# An antibody Fv against the helical face of a spore coat protein

A single tyrosine stood among the charged, polar and aliphatic side chains of this helical site, which belongs to a spore coat protein from Bacillota. The binder was an antibody Fv, numbered here sequentially along each chain. All structures were computed, and every change in binding is a prediction rather than a measurement.

Target sequence: MNLSTKEVNYLKDHLSWELAAAKKCYNHGQQCQDQKLSQLLDDIGRMHQENFVDILNYVNQKAKEV

Starting heavy and light chains: VH: QVQLVQSGAEVKKPGASVKVSCKASGYTLASLAINWVRQAPGQGLEWIGWIPIYIPLTKYNEKFKGRVTMTRDTSISTAYMELSRLRSDDTAVYYCATEARGKYYVLSYWGQGTLVTVSS VL: DIQMTQSPSSLSASVGDRVTITCKASQNVYSYLAWFQQKPGKAPKALIYSASNLQSGVPSRFSGSGSGTDFTLTISSLQPEDFATYYCQQSYGDSWTFGQGTKLEIK

Here is the predicted structure of the unmutated complex.
């Protein structure tokens, strides 16, 4: 079953949010002086990157099914 | 099942540069990042740095800062590590390695290694 | 950088022995510690993550313990295939660092 135009747009928006969150977490983590906070941001950045990758793979799989 | 396949062995002269490639296949190319680790003959392991696959941010071991550049080409599932101004003590096996999904901070998958020999 | 010091640097043991390898961090790394096994000519193999969690496919005779600065890898009953070099590695600091290694040899 193909994704609707709305569903494609929702996924594009979500991809953008997850990627931006991962970038900010990693960037802010590298700039923190508090090492525990830096590690927490690195943890959170990895979670967002994994979400981004999962959604991207789903979108790519659906594109091949057409 | 992640597989990491590295480019072949290289022989370089002091002052040159080397660029090692690491091609990933399997589900985890969609994974988090490629780490680079080296091991000089008869020596222990030394972490060089980390590059996320989809994020243009890198983290380098300060020892190599200014001499190492890590890049990636997501279209061919390949990461690269370039080390410049080579010295004889850069002779080592260079590995790429990656984390498994949901198992952060442990290098679960390793490439076969690339021997780089620096000699005059 | 966070320094990781392993003890002993080498040891000899017999099949069936219980083996203990320790790793001490120069500062608190919480549970951001992994253990690796490496055989000659091969890439390292992850054994333990987050100080105490067993990697998939690793025999249950391997176990890890500790947190903070003091960590231990234990092999409860040594097998012939366990002769290798073992490394600890911290992932808490800005640069990840490995211990110097512990070579485990057959007696």
């Amino acid at each position: 079953m193909n994704l609707s135009t709305k569903e494609v747009n929702y996924l594009k928006d979500h991809l953008s949010w997850e990627l931006a969150a991962a970038k900010k977490c990693y960037n802010h983590g590298q700039q923190c002086q508090d090492q525990k906070l830096s590690q927490l941001l690195d943890d959170i950045g990895r979670m967002h990157q994994e979400n981004f990758v999962d959604i991207l793979n789903y979108v790519n799989q659906k594109a091949k099914e057409v | 099942q992640v597989q990491l396949v590295q480019s072949g062995a290289e022989v370089k002269k002091p002052g040159a540069s080397v660029k090692v490639s690491c091609k990933a296949s399997g589900y985890t190319l969609a994974s988090l990042a490629i780490n680079w680790v080296r091991q000089a003959p008869g020596q222990g392991l030394e972490w060089i740095g980390w590059i996320p696959i989809y994020i243009p941010l890198t983290k380098y071991n300060e020892k190599f800062k200014g001499r190492v550049t890590m890049t990636r080409d997501t279209s061919i599932s390949t990461a690269y590590m370039e080390l410049s101004r080579l010295r004889s003590d850069d002779t080592a096996v260079y590995y790429c390695a990656t984390e498994a999904r949901g198992k952060y901070y442990v290098l679960s998958y390793w490439g076969q290694g690339t021997l780089v020999t620096v000699s005059s | 950088d966070i320094q990781m010091t392993q003890s002993p640097s080498s040891l000899s043991a017999s099949v069936g022995d219980r083996v203990t390898i320790t790793c001490k961090a120069s500062q608190n790394v919480y549970s951001y510690l992994a253990w690796f096994q490496q055989k000659p000519g091969k890439a390292p193999k992850a054994l333990i993550y987050s100080a105490s969690n067993l990697q998939s496919g690793v025999p249950s005779r391997f176990s890890g313990s500790g947190s903070g600065t003091d960590f231990t890898l234990t092999i409860s009953s040594l097998q012939p295939e366990d002769f290798a070099t073992y490394y600890c590695q911290q992932s808490y600091g800005d640069s990840w660092t490995f211990g110097q290694g512990t070579k485990l040899e057959i007696k």

In the starting model, heavy-chain CDR-H2 surrounded that tyrosine, the target's Tyr26. CDR-H3 met the target's Asp43, Arg46, Glu50 and Asp54, while light-chain tyrosines lay against its Gln35, Lys36 and Gln39. Each mutant was made from the running best and compared with it.

## CDR-H2 and neighbouring loops

Heavy-chain I55F, in CDR-H2, gave a predicted loss. The isoleucine had rested against the target's Ala22, Lys23 and Tyr26, but with phenylalanine the complex could not be placed reliably. A rigid ring may have been too bulky here.

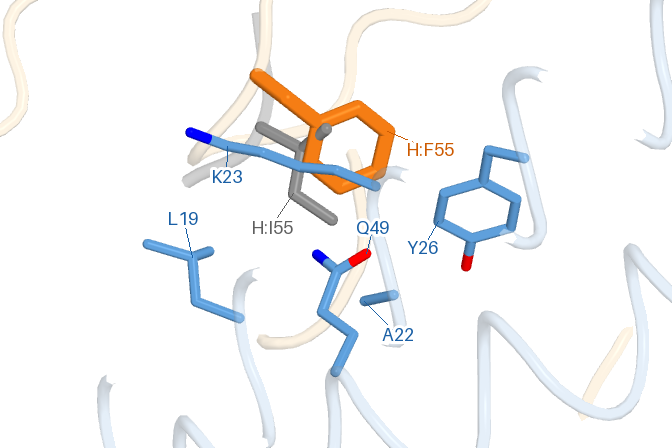
Heavy-chain I55F near the target's Leu19, Lys23 and Tyr26, with the old side chain gray, the new one orange and target residues blue. These views use one predicted model apiece and draw its polar contacts as dashes; a bond that most other predictions lack is treated as absent in the text.

Heavy-chain L32E in CDR-H1, together with Y54W in CDR-H2, produced a large predicted loss. Leu32 had touched the target's Gln49 and hydrogen-bonded to it through the backbone, while Tyr54 had covered the target's Phe52, Val53 and Leu56. No dependable pose remained, so neither the new charge nor the larger ring could be singled out.

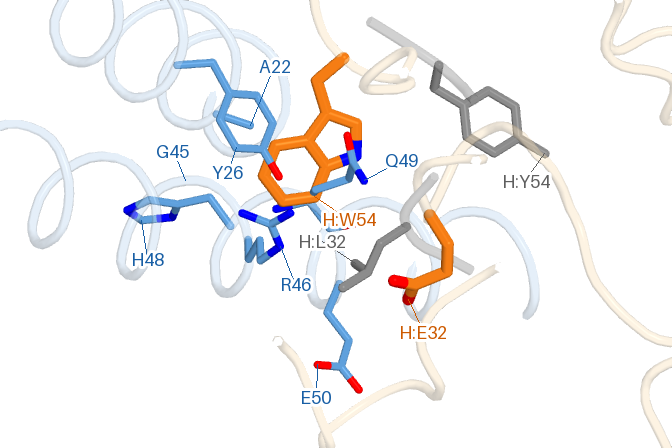
Heavy-chain L32E and Y54W, laid onto the earlier pose, near the target's Tyr26, Arg46, Gln49 and Glu50.

Pairing heavy-chain P56D in CDR-H2 with light-chain D94S in CDR-L3 brought a predicted gain. Before and after, these positions only grazed the target's Lys23 and Gln35, respectively. Elsewhere, heavy-chain Pro52 reached the target's Tyr26, Ile55 reached Leu19, and Lys59 formed a salt bridge with Asp42, which lost its hydrogen bond to heavy-chain Tyr105. The benefit may therefore have been indirect. Both replacements entered the running best.

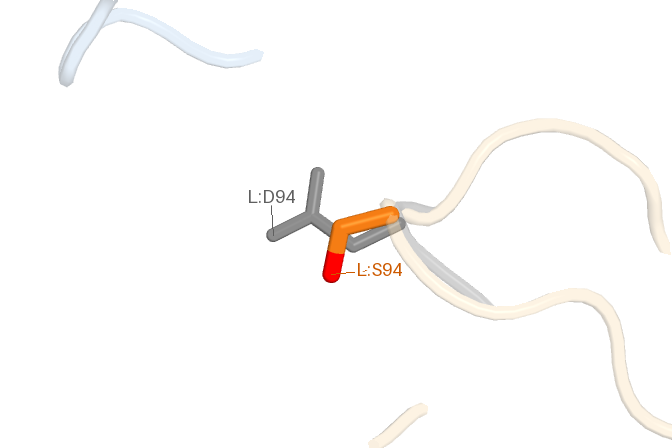
Light-chain D94S, with no target residue close enough to draw.

With heavy-chain P52W, also in CDR-H2, the result was a predicted loss. Tryptophan kept proline's contact with the target's Tyr26 and added Gln49, but heavy-chain Leu32 lost its hold on Gln49 and Ile55 left the target's Ala22. The large ring probably crowded its neighbours.

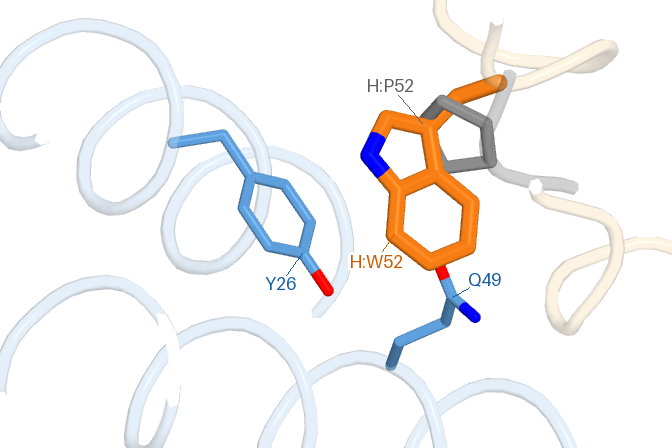
Heavy-chain P52W beside the target's Tyr26 and Gln49.

## Around the target's Arg46 and Glu50

Heavy-chain G102N, in CDR-H3, left predicted binding about the same and was not kept. Asparagine made the same backbone hydrogen bond to the target's Glu50 as glycine, an interaction that needs no particular side chain. Heavy-chain Lys59 lost its salt bridge to the target's Asp42 without evident cost.

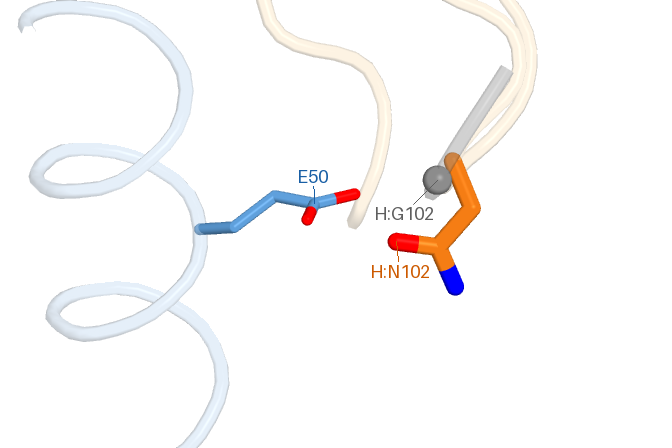
Heavy-chain G102N beside the target's Glu50.

A predicted loss followed heavy-chain L32I combined with I55A. At position 32, isoleucine preserved leucine's contacts with the target's Arg46, Gln49 and Glu50. Ala55, however, touched only the target's Lys23, whereas Ile55 had also reached Leu19, Ala22, Tyr26 and Gln49. The reduced nonpolar surface was the likelier cause, although the replacements were not separated.

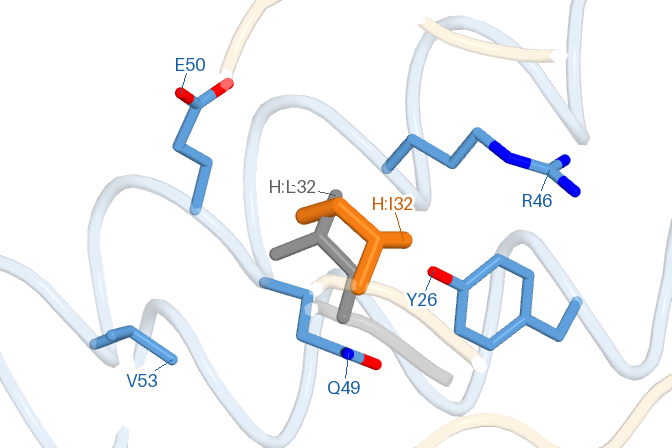
Heavy-chain L32I near the target's Arg46, Gln49 and Glu50.

Heavy-chain R101G in CDR-H3, made with light-chain Y32G in CDR-L1, led to a predicted loss. Arg101 had formed salt bridges with the target's Glu50 and Asp54; glycine merely brushed Glu50. Tyr32 had leaned on the target's Gln39 and hydrogen-bonded to Asp43, and its glycine held no lasting contact. Either missing side chain could have mattered.

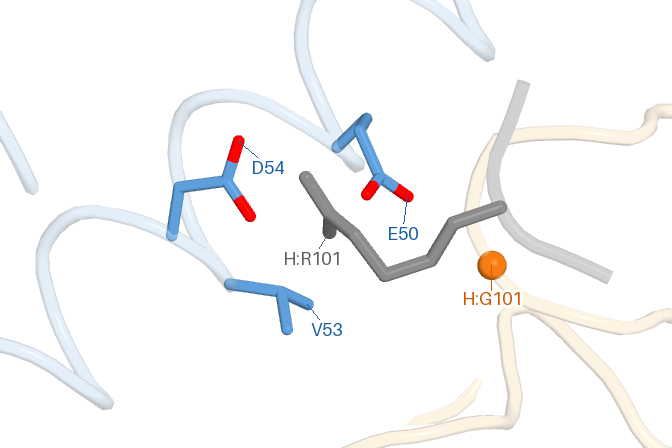
Heavy-chain R101G near the target's Glu50, Val53 and Asp54.

For heavy-chain Y27F in CDR-H1 plus E99Q in CDR-H3, the predicted loss was large. Tyr27 had made no stable target contact, whereas Glu99 had formed a salt bridge with the target's Arg46. The mutant yielded no trustworthy pose. Neutralizing the arginine's partner was a plausible cause, but an effect of Phe27 on loop shape could not be excluded.

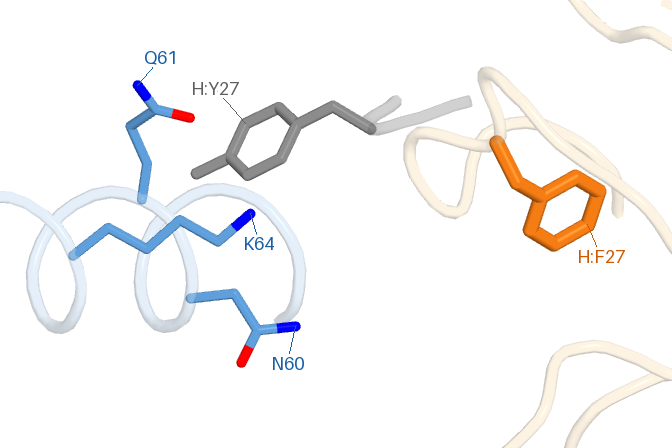
Heavy-chain Y27F, laid onto the earlier pose, near the target's Asn60, Gln61 and Lys64.

## Where CDR-H3 meets the light chain

Heavy-chain Y105G in CDR-H3, alongside light-chain Y32M, registered a predicted loss. Tyr105 had hydrogen-bonded to the target's Gln39 and Asp43 and lain against Arg46, all of which glycine gave up. Met32 still touched Gln39 but lacked tyrosine's hydrogen bond to Asp43. This polar patch seemed to suit side chains offering both a ring and a hydroxyl, though the individual contributions stayed unresolved.

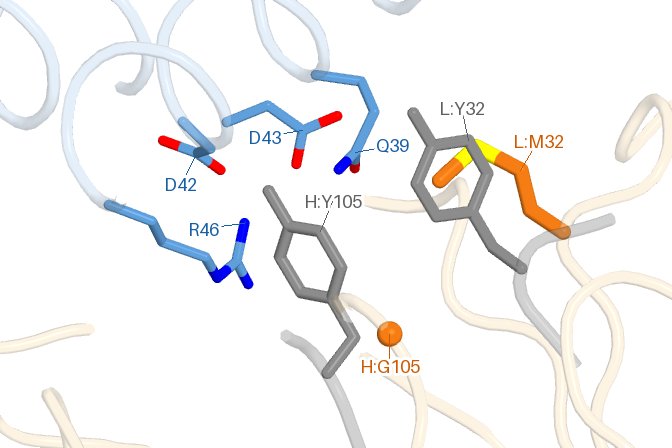
Heavy-chain Y105G and light-chain Y32M near the target's Gln39, Asp42, Asp43 and Arg46.

Heavy-chain V106A, in CDR-H3, gave a predicted gain and was carried into the running best. Neither valine nor alanine steadily touched the target, though light-chain Tyr32 now also rested on the target's Asp43. The smaller residue may have let the loops settle differently, but the contacts alone did not explain the gain.

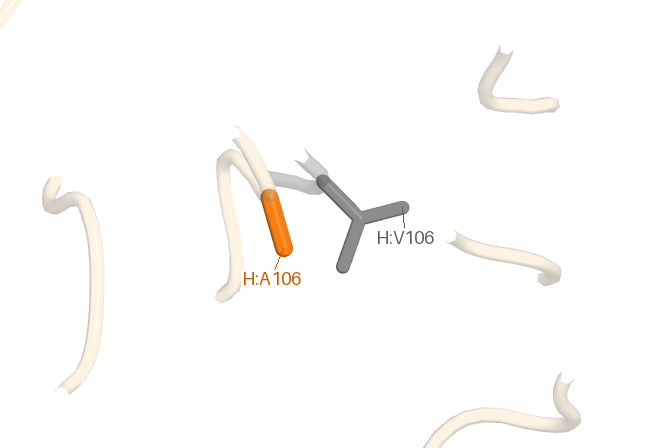
Heavy-chain V106A, with no target residue close enough to draw.

## From the target's Tyr26 across to Gln35

Back in CDR-H2, heavy-chain I55T resulted in a predicted loss. Of isoleucine's contacts with the target's Leu19, Ala22, Lys23, Tyr26 and Gln49, threonine retained only Lys23. Heavy-chain Tyr54 gained the target's Val53, while Lys59 left Gln30. A short, hydroxyl-bearing side chain probably suited this largely nonpolar spot poorly.

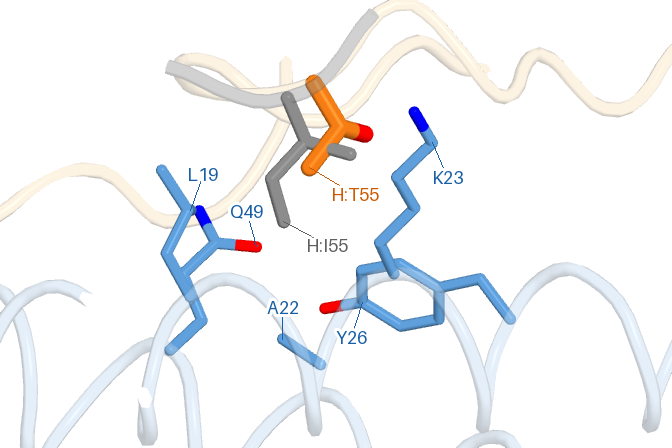
Heavy-chain I55T near the target's Leu19, Ala22, Lys23, Tyr26 and Gln49.

Light-chain S91A, in CDR-L3, made no appreciable predicted difference and was set aside. Both residues only skimmed the target's Gln39, suggesting that the serine hydroxyl contributed little.

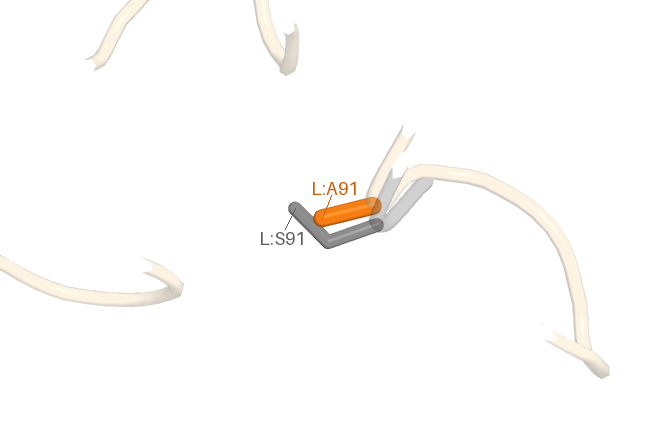
Light-chain S91A, with no target residue close enough to draw.

Heavy-chain A33I in CDR-H1 and Y104P in CDR-H3 together delivered a predicted gain. Ala33 had made no steady contact, but isoleucine reached the target's Arg46 and Gln49. Pro104 stayed on Arg46 while surrendering tyrosine's contact with Met47 and its packing and hydrogen bond with Glu50. Heavy-chain Ala30 gained the target's Phe52 and Asp56 formed a backbone hydrogen bond with Lys23, while Leu32 left Gln49 and Leu29 left Asn57. Isoleucine may have filled a gap and proline stiffened the loop, but neither was tested alone. Both joined the running best.

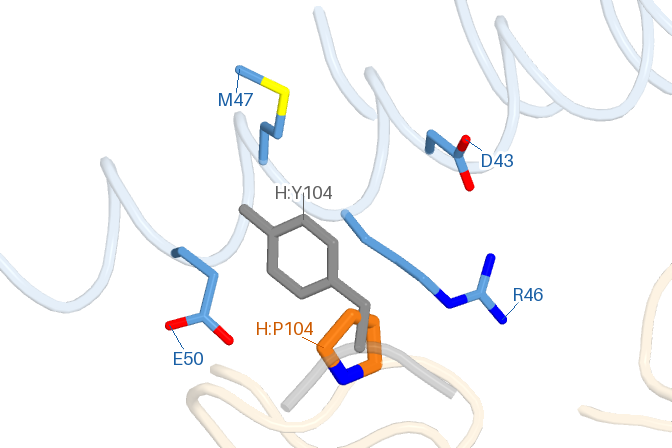
Heavy-chain Y104P near the target's Asp43, Arg46, Met47 and Glu50.

Light-chain Y92D with G93A, both in CDR-L3, came out as a predicted loss. Tyr92 had spanned the target's Gln35, Lys36 and Gln39, with backbone-mediated hydrogen bonds to the first two; aspartate scarcely reached Gln35 and Gln39. Ala93 gained contacts with the target's Ser38, Gln39 and Asp42, including a backbone hydrogen bond to Gln39, where glycine had only brushed Gln35. These apparently could not make up for the ring.

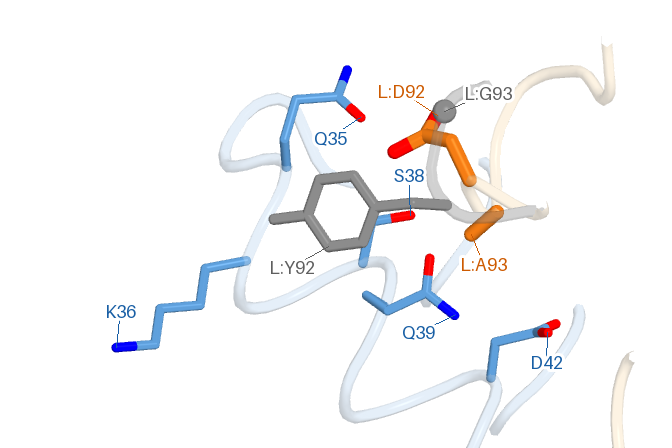
Light-chain Y92D and G93A near the target's Gln35, Lys36, Ser38, Gln39 and Asp42.

After heavy-chain I55V, predicted binding was essentially unchanged, and isoleucine was retained. Valine kept the target's Lys23 and Gln49 but not Leu19 or Tyr26. Heavy-chain Leu32 regained the target's Gln49 and Glu50, perhaps compensating, while Ala30 left Phe52. Valine resembles threonine in shape, so its tolerance suggested that nonpolar character mattered, although the two were tried in different backgrounds.

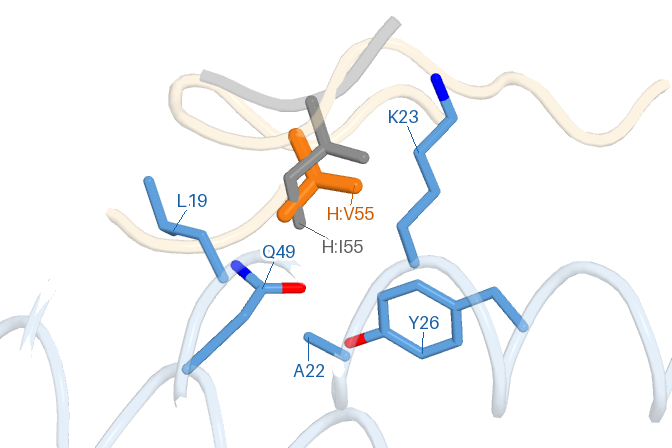
Heavy-chain I55V near the target's Leu19, Lys23, Tyr26 and Gln49.

## The whole interface

The best design carried heavy-chain A33I, P56D, Y104P and V106A, plus light-chain D94S. It showed a large predicted gain over the start, with moderate confidence in the modelled interface.

Final heavy and light chains: VH: QVQLVQSGAEVKKPGASVKVSCKASGYTLASLIINWVRQAPGQGLEWIGWIPIYIDLTKYNEKFKGRVTMTRDTSISTAYMELSRLRSDDTAVYYCATEARGKPYALSYWGQGTLVTVSS VL: DIQMTQSPSSLSASVGDRVTITCKASQNVYSYLAWFQQKPGKAPKALIYSASNLQSGVPSRFSGSGSGTDFTLTISSLQPEDFATYYCQQSYGSSWTFGQGTKLEIK

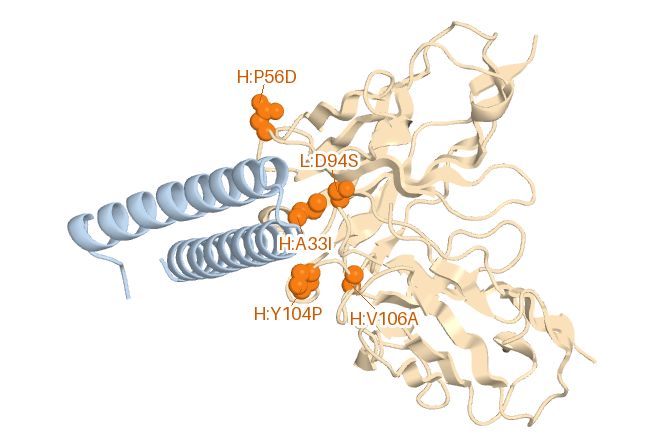
The final complex, with the target pale blue, the binder pale orange and side chains that differ from the start as orange spheres.

Around the target's Tyr26, the predictions favored nonpolar packing from heavy-chain Trp50, Ile55 and Leu57. Position 55 gave the clearest lesson, accepting a branched aliphatic residue, isoleucine or valine, over phenylalanine or threonine.

The remaining preferences rested mostly on paired replacements and were less certain. The predictions favored charge partners in heavy-chain Glu99 for the target's Arg46 and Arg101 for its Glu50 and Asp54, with heavy-chain Ile33 and Pro104 packed against Arg46. Along the target's Gln35 to Asp43, they favored tyrosines at heavy-chain 105 and light-chain 32 and 92. Away from direct contact, alanine was preferred to valine at heavy-chain 106.

By these predictions, the things to avoid were bulky rings at heavy-chain 52 and 55, a tiny or polar residue at 55, the L32E and Y54W pair, and stripping out those charges or tyrosines.